Client: The target is a MoaD/ThiS family protein from Alphaproteobacteria: MARVIFYGRLADRAGRERRAPVAGQGETLRHFLTRMAGDDAELAAMLSGQGINFAVNDSIAPPETVIGDADEIAVMPPFSGG

The starting antibody Fv, numbered sequentially along each chain, is: VH: QVQLQESGPGLVKPSETLSLTCTVSGGSIDKGIPAWGWIRQPPGKGLEWIGSILYTGSANYNPSLKSRVTISVDTSKNQFSLKMNSMTAADTAVYYCAREEIRLDRERYGAYIDTTFYWGQGTLVTVSS VL: QSALTQPPSVSGAPGQRVAISCTGSSANIGAGYYVHWYQQLPRTAPKLLIYGNNKRASGVPDRFSGSQSGTSASLVITGLQPEDEADYFCQSADSSLGALVFGTGTKVTVL

The two are predicted to dock like this:
Amino acid sequence: MARVIFYGRLADRAGRERRAPVAGQGETLRHFLTRMAGDDAELAAMLSGQGINFAVNDSIAPPETVIGDADEIAVMPPFSGG
Amino acid sequence: QVQLQESGPGLVKPSETLSLTCTVSGGSIDKGIPAWGWIRQPPGKGLEWIGSILYTGSANYNPSLKSRVTISVDTSKNQFSLKMNSMTAADTAVYYCAREEIRLDRERYGAYIDTTFYWGQGTLVTVSS
Amino acid sequence: QSALTQPPSVSGAPGQRVAISCTGSSANIGAGYYVHWYQQLPRTAPKLLIYGNNKRASGVPDRFSGSQSGTSASLVITGLQPEDEADYFCQSADSSLGALVFGTGTKVTVL
């Protein structure tokens, strides 16, 4: 399962970590995050929020990045801290 | 190591647009985790963060300046740039480009991102009629 | 008003200890945002000194130390040297302003 780690105060709403299976070959980061959020409107809004960025295995990743079950995804707020 | 050099005009007329470029050498801006930022310092005064951009084009701006600032990146030239509209005498400052180091701290409680600046040399921009 | 306030100046004799405060609020340091410190020598760009409240940047002598408590932070220089004469700025983030913020700056004078 891919690991999604929420940094800073994003963790207050989403928890520190979530895990979800990748839906097969070629799934993009955008599609994966949409499926992971499901019908949780607050999580979906947070993941699409202004200034929110993502890293895959410690490299900034655009939403079209293809991911796999071994990947670690960082959800990064615009400012660092608790 | 990585070096940053600001370039652009040192004199801008009131109401005109400032255009600055930062050239990065000794490293590439086309990947990785750092952001690329602009900070200014009026003569004899403190520092003000203007904004930052990721290599993907995703930018984050100081809301006090956001209405007149655009930051962009050109990864093919290893450069990022600042445009600031409607310049006034109050915008006279040394303008710094900077590499914004982002550290993912998994060892500390809360797993924080740690954001620090490594600065270019700075360029004085004077707004005068 | 600045989000982070520092004393305008501090002074000490060579070998002495000086401390520089960075006073914030519940919107910045008190919200858990890290404090970083920069040294700015005359007519030069700022240089990272302390990051993550208390970690020294590469090459920074151990006579520099940082701490944070509540809504404030502190930079301490022990064994003050003539080359430490500079301006010092704290830096954090502020959720109310939606921005990265710098302190008002402190000039350290070595007597």
């Amino acid at each position: 399962m891919a690991r999604v780690i929420f940094y800073g105060r994003l963790a207050d709403r989403a928890g520190r970590e979530r895990r979800a299976p990748v839906a097969g070959q070629g799934e993009t980061l955008r599609h994966f995050l949409t499926r992971m959020a499901g019908d949780d409107a607050e999580l979906a809004a947070m993941l699409s929020g202004q200034g929110i960025n993502f890293a895959v295995n410690d490299s900034i990743a655009p939403p079209e990045t293809v991911i796999g079950d071994a990947d670690e995804i960082a959800v990064m707020p615009p400012f660092s801290g608790g | 190591q990585v070096q940053l050099q600001e370039s652009g005009p040192g004199l801008v007329k009131p109401s005109e647009t400032l255009s600055l470029t930062c050239t990065v050498s000794g490293g590439s801006i086309d990947k990785g985790i750092p952001a690329w930022g602009w900070i200014r310092q009026p003569p004899g005064k403190g520092l003000e963060w203007i904004g930052s951009i990721l290599y993907t084009g995703s930018a984050n701006y100081n809301p006090s300046l956001k209405s007149r600032v655009t930051i962009s990146v050109d990864t093919s030239k290893n450069q990022f740039s600042l445009k600031m509209n409607s310049m006034t005498a109050a915008d006279t400052a040394v303008y710094y480009c900077a590499r914004e180091e982002i550290r993912l701290d998994r060892e500390r409680y809360g797993a924080y991102i740690d954001t620090t600046f490594y600065w270019g040399q700075g360029t004085l921009v004077t707004v005068s009629s | 008003q600045s989000a982070l306030t520092q004393p305008p100046s501090v002074s000490g004799a060579p070998g002495q200890r000086v401390a520089i405060s960075c006073t914030g609020s519940s919107a910045n340091i008190g919200a858990g945002y890290y404090v970083h410190w920069y040294q700015q020598l005359p007519r030069t760009a700022p240089k990272l000194l302390i990051y993550g409240n208390n970690k020294r940047a590469s090459g920074v002598p151990d006579r520099f130390s940082g701490s944070q408590s509540g809504t404030s932070a502190s930079l301490v220089i022990t064994g003050l040297q003539p080359e430490d004469e500079a301006d010092y700025f704290c830096q954090s983030a502020d959720s109310s302003l939606g921005a990265l913020v710098f302190g008002t700056g402190t000039k350290v004078t070595v007597l």

Consultant: All structures and binding effects here are inferred by computation, not observed.

Client: What happens with R to I at heavy position 106 and D to E at heavy position 114?

Consultant: The pair is strongly disfavored by the calculation. R106, in CDR-H3, hydrogen-bonds to target Y7 and forms salt bridges with target D58 and E72, while D114 only grazes target S80. Isoleucine cannot pair with those acids, but the mutant has no reliable pose, and neither mutation is isolated.

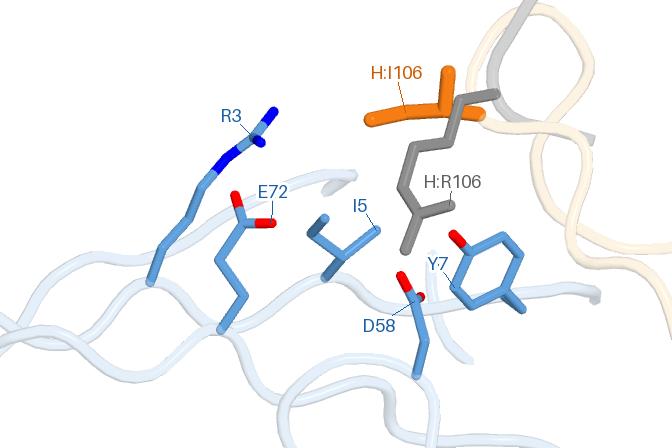
R to I at heavy position 106 near target Y7, D58 and E72, with the old side chain gray, the new orange and the target blue. Each close-up shows one of several predicted models, with close polar atoms joined by dashes; the text follows the consensus of the predictions, so the two can differ.

Client: And S to G at heavy position 58?

Consultant: It is predicted to bind worse. Glycine removes the CDR-H2 hydroxyl that hydrogen-bonds to target N53, probably costing a useful polar contact.

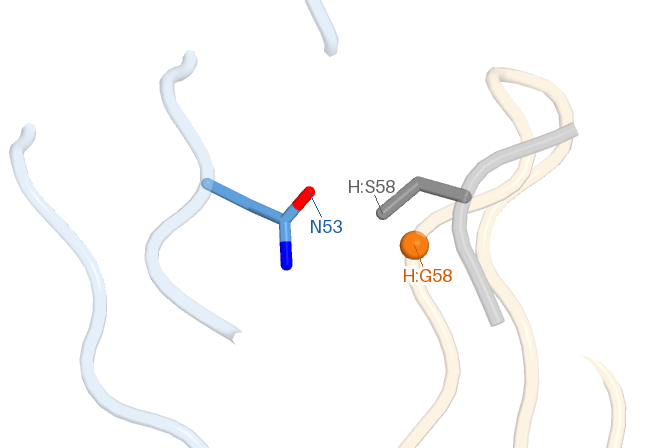
S to G at heavy position 58, with target N53.

Client: What about I to L at heavy position 113?

Consultant: The prediction is essentially unchanged. I113 lies against target Y7, M76, P77 and S80, with a backbone hydrogen bond to S80. Leucine meets Y7 and F79 in a shifted pose, apparently an even trade, so the parent sequence stays.

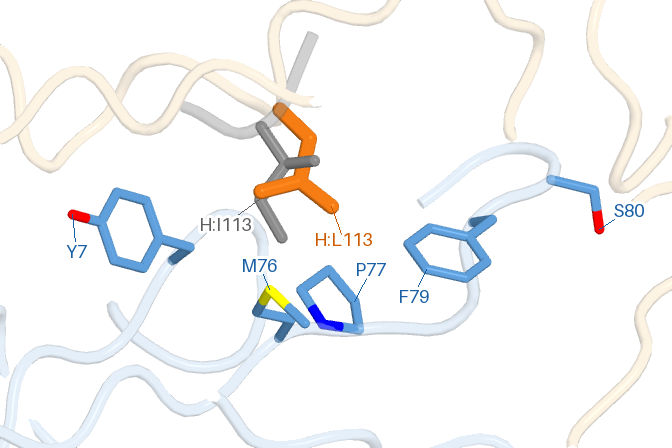
I to L at heavy position 113, with target Y7, M76 and F79.

Client: Does G to Y at light position 32 matter?

Consultant: It performs about equally in silico and is not kept. The CDR-L1 backbone hydrogen bond to target G82 disappears, perhaps offset by new heavy-chain packing on target F79 and S80.

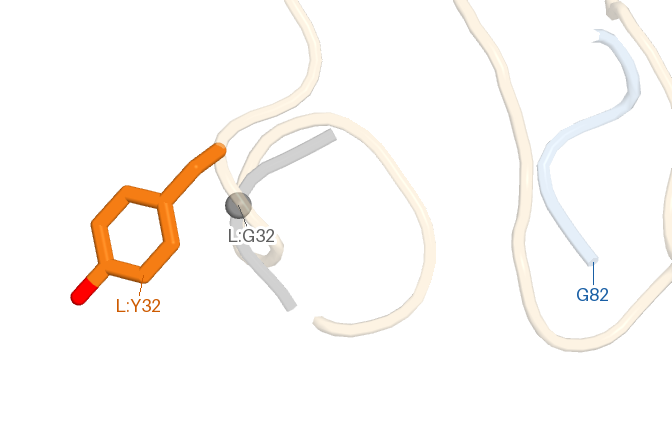
G to Y at light position 32, with target G82.

Client: How does A to L at light position 93 fare?

Consultant: The calculation has no preference. The pose shifts, but both side chains rest on target F79, so the extra bulk seems to add little. Alanine stays.

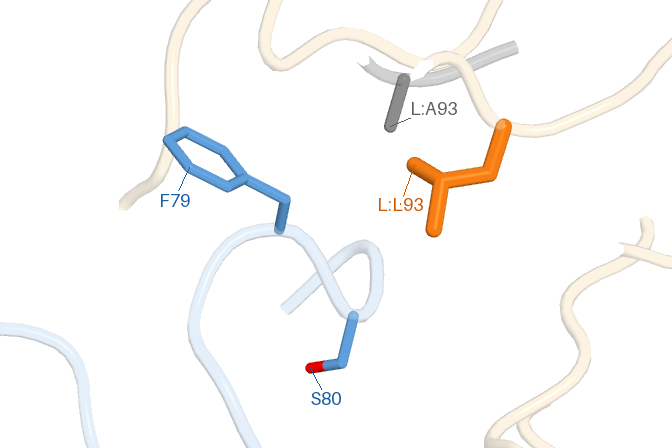
A to L at light position 93, with target F79 and S80.

Client: Suppose a step combines G to D at heavy position 32 with L to I at heavy position 54.

Consultant: That underperforms in silico. G32 shares a backbone hydrogen bond with target I60, which aspartate loses. In a shifted pose, residue 54 leaves target N53 and I60 for F79. Losing hold around I60 is a plausible cause, through either mutation.

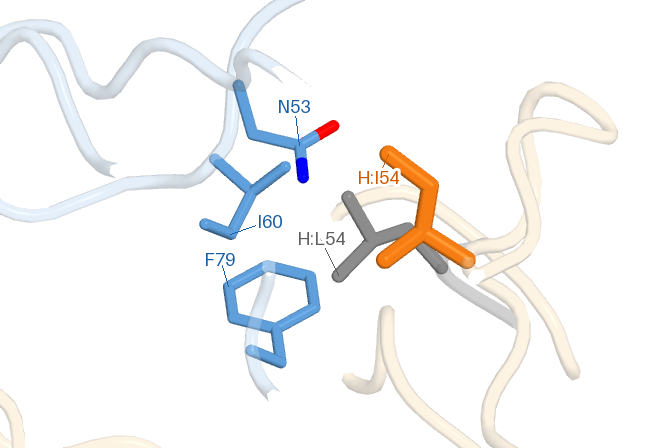
L to I at heavy position 54, with target N53, I60 and F79.

Client: What does R to V at heavy position 106 do?

Consultant: Predicted binding is worse. The pose moves, and valine packs against target Y7 while its backbone bonds to target R16, but the salt bridges are gone. Together with the isoleucine step, this suggests that nonpolar contact cannot replace a positive charge beside target D58 and E72.

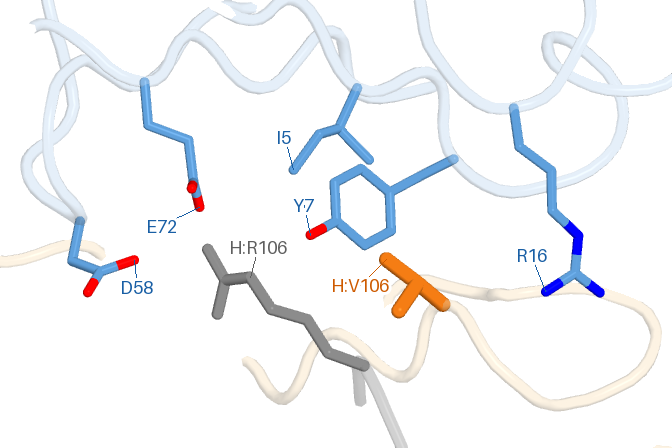
R to V at heavy position 106, with target Y7, R16, D58 and E72.

Client: And N to D at heavy position 60?

Consultant: This is favored by the calculation and becomes the parent sequence. The CDR-H2 asparagine only brushes target P78 and F79. Aspartate packs against F79 and hydrogen-bonds to target S80, including its backbone. A carboxylate is a strong acceptor, which may help secure the target's tail. Heavy L54 also gains target F79, and heavy L104 gains target M76.

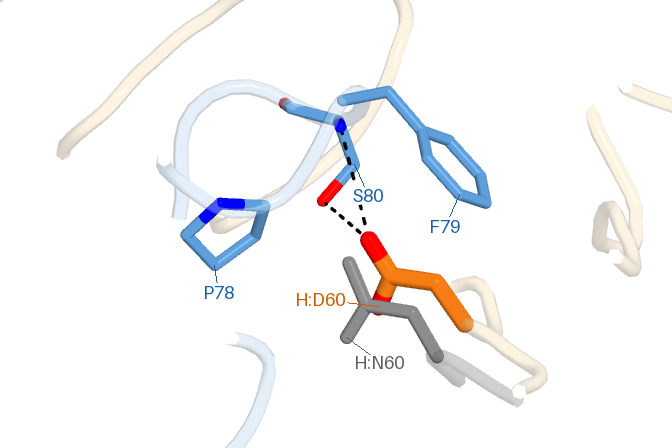
N to D at heavy position 60, with target P78, F79 and S80.

Client: What about E to Y at heavy position 100?

Consultant: It underperforms the parent sequence in silico. Glutamate skims target F79, and tyrosine finds no lasting contact. The cost may be indirect: CDR-H3 exchanges contacts, losing hydrogen bonds from heavy R106 to target Y7 and from heavy G110 and A111 to target G8, despite gains at heavy Y109.

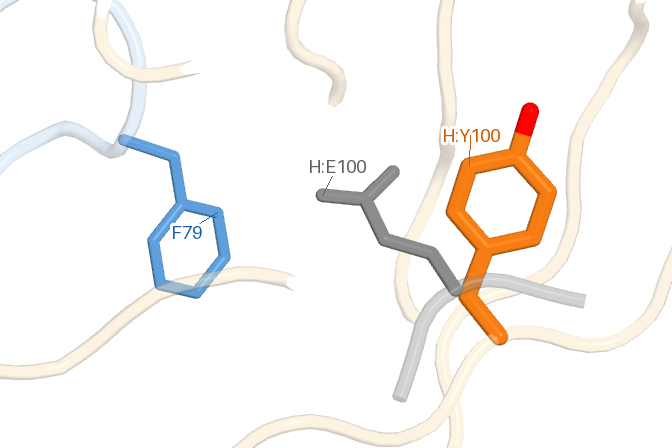
E to Y at heavy position 100, with target F79.

Client: How about L to F at heavy position 54 with Y to D at light position 33?

Consultant: They come out level in silico, so neither is kept. Phenylalanine preserves leucine's packing on target N53, I60 and F79. Light residue 33 loses its hydrogen bond and packing with target G81, and heavy D60 loses its bonds to target S80. New packing elsewhere may compensate.

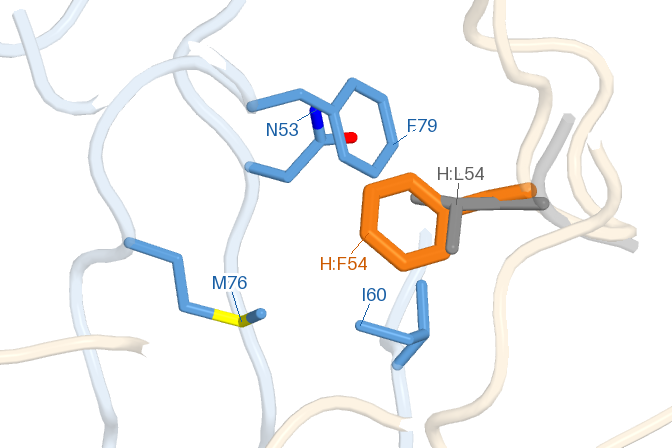
L to F at heavy position 54, with target N53, I60 and F79.

Client: What of I to L at heavy position 33 with N to S at light position 54?

Consultant: The pair is predicted to bind better, and both enter the parent sequence. In CDR-H1, isoleucine now reaches only target I60, whereas leucine, branching farther out, also covers target D58. Light residue 54 has no stable target contact either way. The leucine offers a possible explanation, but its effect is not isolated.

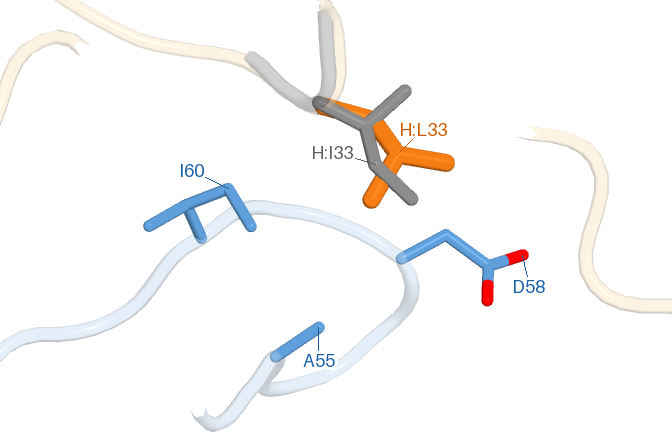
I to L at heavy position 33, with target D58 and I60.

Client: And L to D at heavy position 54?

Consultant: Predicted binding is much worse. Aspartate keeps target I60 but loses N53 and F79, and CDR-H3 loses contacts with target Y7 and R16. A short, charged side chain probably suits the greasy surface of I60 and F79 poorly.

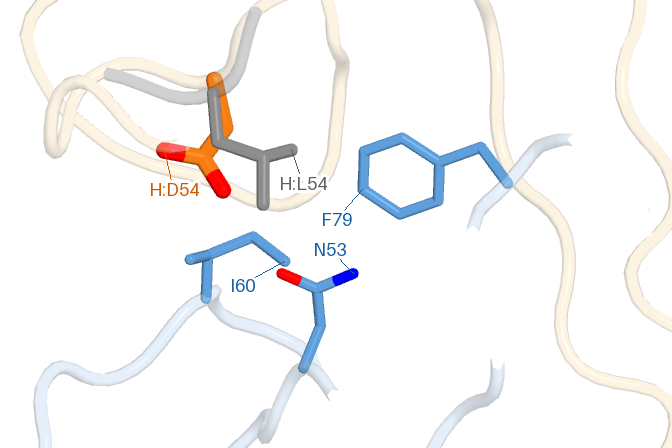
L to D at heavy position 54, with target N53, I60 and F79.

Client: What follows from L to M at heavy position 104 and S to Y at light position 95?

Consultant: The calculation treats this as a tie. Methionine keeps target Y7 but trades M76 for D58. The serine hardly reaches target G81, while tyrosine leans on target R9. With no net predicted gain, neither carries forward.

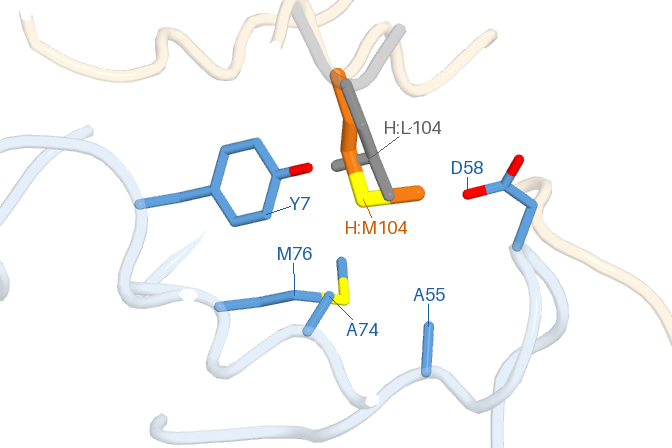
L to M at heavy position 104, with target Y7, D58 and M76.

Client: And E to V at heavy position 100?

Consultant: It is neutral in silico and is not kept. Valine gives up the faint touch on target F79. Glutamate's charge thus looks dispensable, and tyrosine's difficulty may be its bulk.

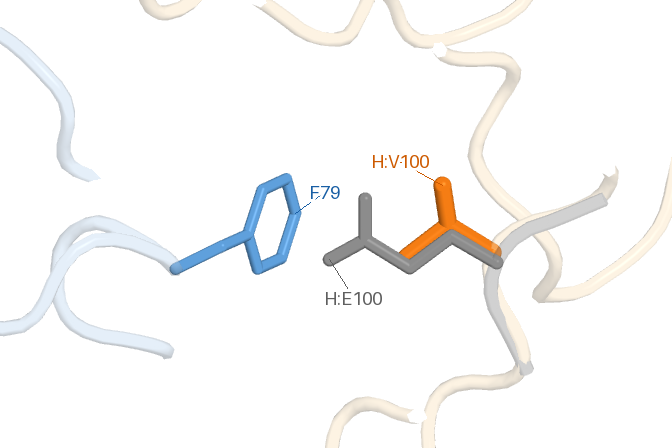
E to V at heavy position 100, with target F79.

Client: What about P to V at heavy position 34 with G to E at heavy position 110?

Consultant: Together they outperform the parent sequence in silico and replace it. Valine just reaches target I60, where proline has no lasting contact. Residue 110 grazes target G8 before, and Y7 and G8 after. Such faint contacts explain little. Both mutations alter backbone freedom, and in the shifted pose heavy Y109 packs against target I5 and bonds to G8, while heavy A111 loses its G8 bond. The benefit may be indirect.

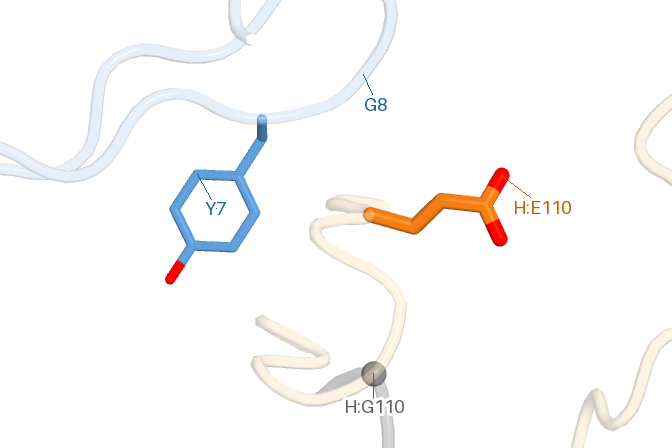
G to E at heavy position 110, with target Y7 and G8 and the old binder laid onto the new pose.

Client: Now I to L at heavy position 113 with A to P at light position 57?

Consultant: Predicted binding holds steady, and neither is kept. Both residues at 113 contact target F79, again suggesting they are interchangeable. Light residue 57 makes no persistent target contact in either form.

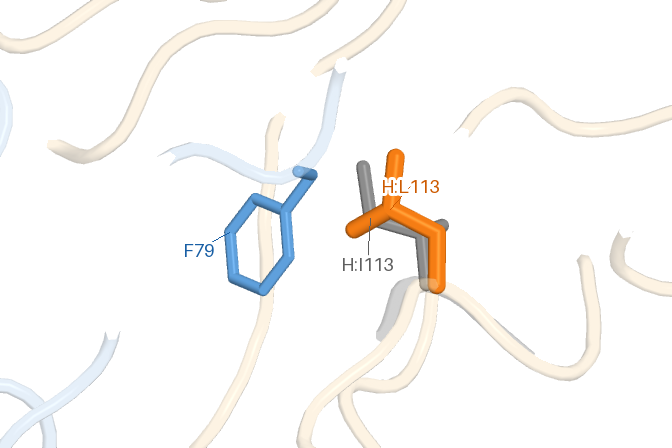
I to L at heavy position 113, with target F79.

Client: And L to S at heavy position 33 with L to W at heavy position 54?

Consultant: This step underperforms by a wide margin in silico. Serine retains little of leucine's packing on target D58 and I60. Tryptophan keeps target N53 and I60 but swaps F79 for M76, and heavy G32 loses its backbone bond to I60. Lost packing, crowding or both could be responsible.

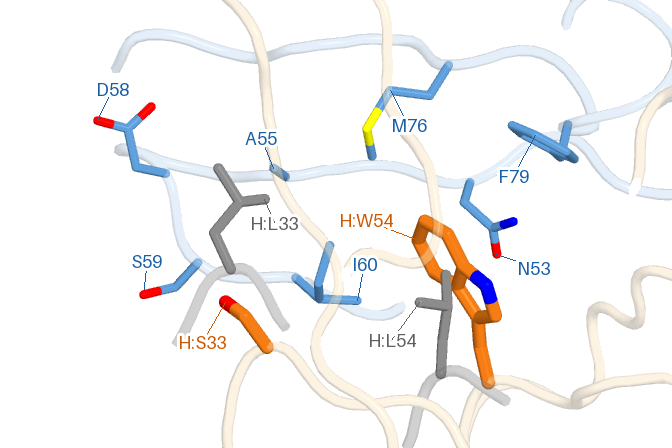
L to W at heavy position 54 and L to S at heavy position 33, with target N53, D58, I60 and F79.

Client: What does T to F at heavy position 116 do?

Consultant: The calculation disfavors it. Neither residue holds a target contact, yet heavy L33 loses target D58 and heavy D60 loses packing on target F79. The ring may disturb neighboring loops, though the contacts do not establish that.

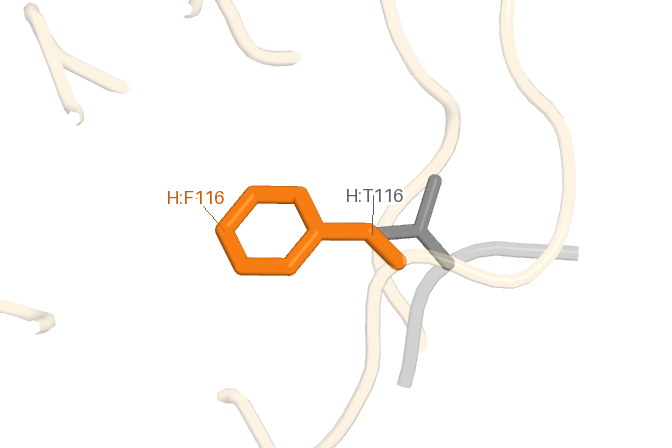
T to F at heavy position 116, with no target residue close enough to draw.

Client: Which design comes out best overall?

Consultant: The parent sequence carrying I to L at position 33, P to V at 34, N to D at 60 and G to E at 110 in the heavy chain, plus N to S at light position 54. It is predicted to bind far better than the start, with a confidently modelled interface.

Its sequence is: VH: QVQLQESGPGLVKPSETLSLTCTVSGGSIDKGLVAWGWIRQPPGKGLEWIGSILYTGSADYNPSLKSRVTISVDTSKNQFSLKMNSMTAADTAVYYCAREEIRLDRERYEAYIDTTFYWGQGTLVTVSS VL: QSALTQPPSVSGAPGQRVAISCTGSSANIGAGYYVHWYQQLPRTAPKLLIYGNSKRASGVPDRFSGSQSGTSASLVITGLQPEDEADYFCQSADSSLGALVFGTGTKVTVL

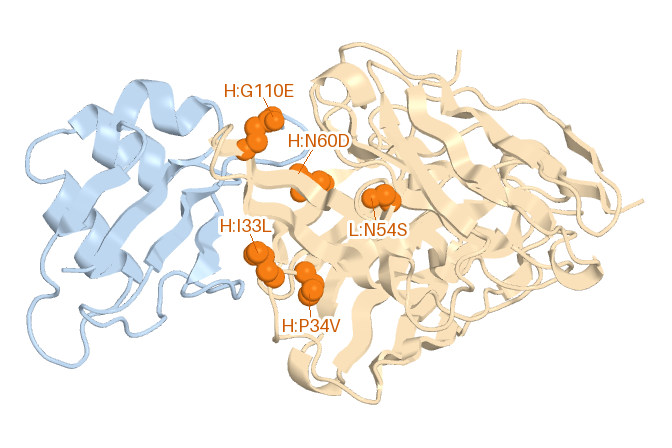
The final complex, target pale blue and binder pale orange, with side chains differing from the start as orange spheres.

Client: So what does this target want from a binder?

Consultant: The predictions favor a heavy-chain interface with hydrophobic packing framed by polar contacts. Around target I60 and F79, that means heavy L33, L54, Y55, I102 and I113, plus the backbone bond from heavy G32. Heavy L104 and A111 cover target Y7 and M76, while heavy Y109 meets target I5 and G8. The favored polar partners are heavy R106 for target E72, heavy S58 for target N53, and heavy D60 for target S80.

In the heavy chain, the predictions argue against small hydrophobic replacements at 106, glycine at 58, aspartate at 54, and aromatic bulk at 100 or 116. Serine at 33 with tryptophan at 54, and aspartate at 32 with isoleucine at 54, are disfavored as pairs.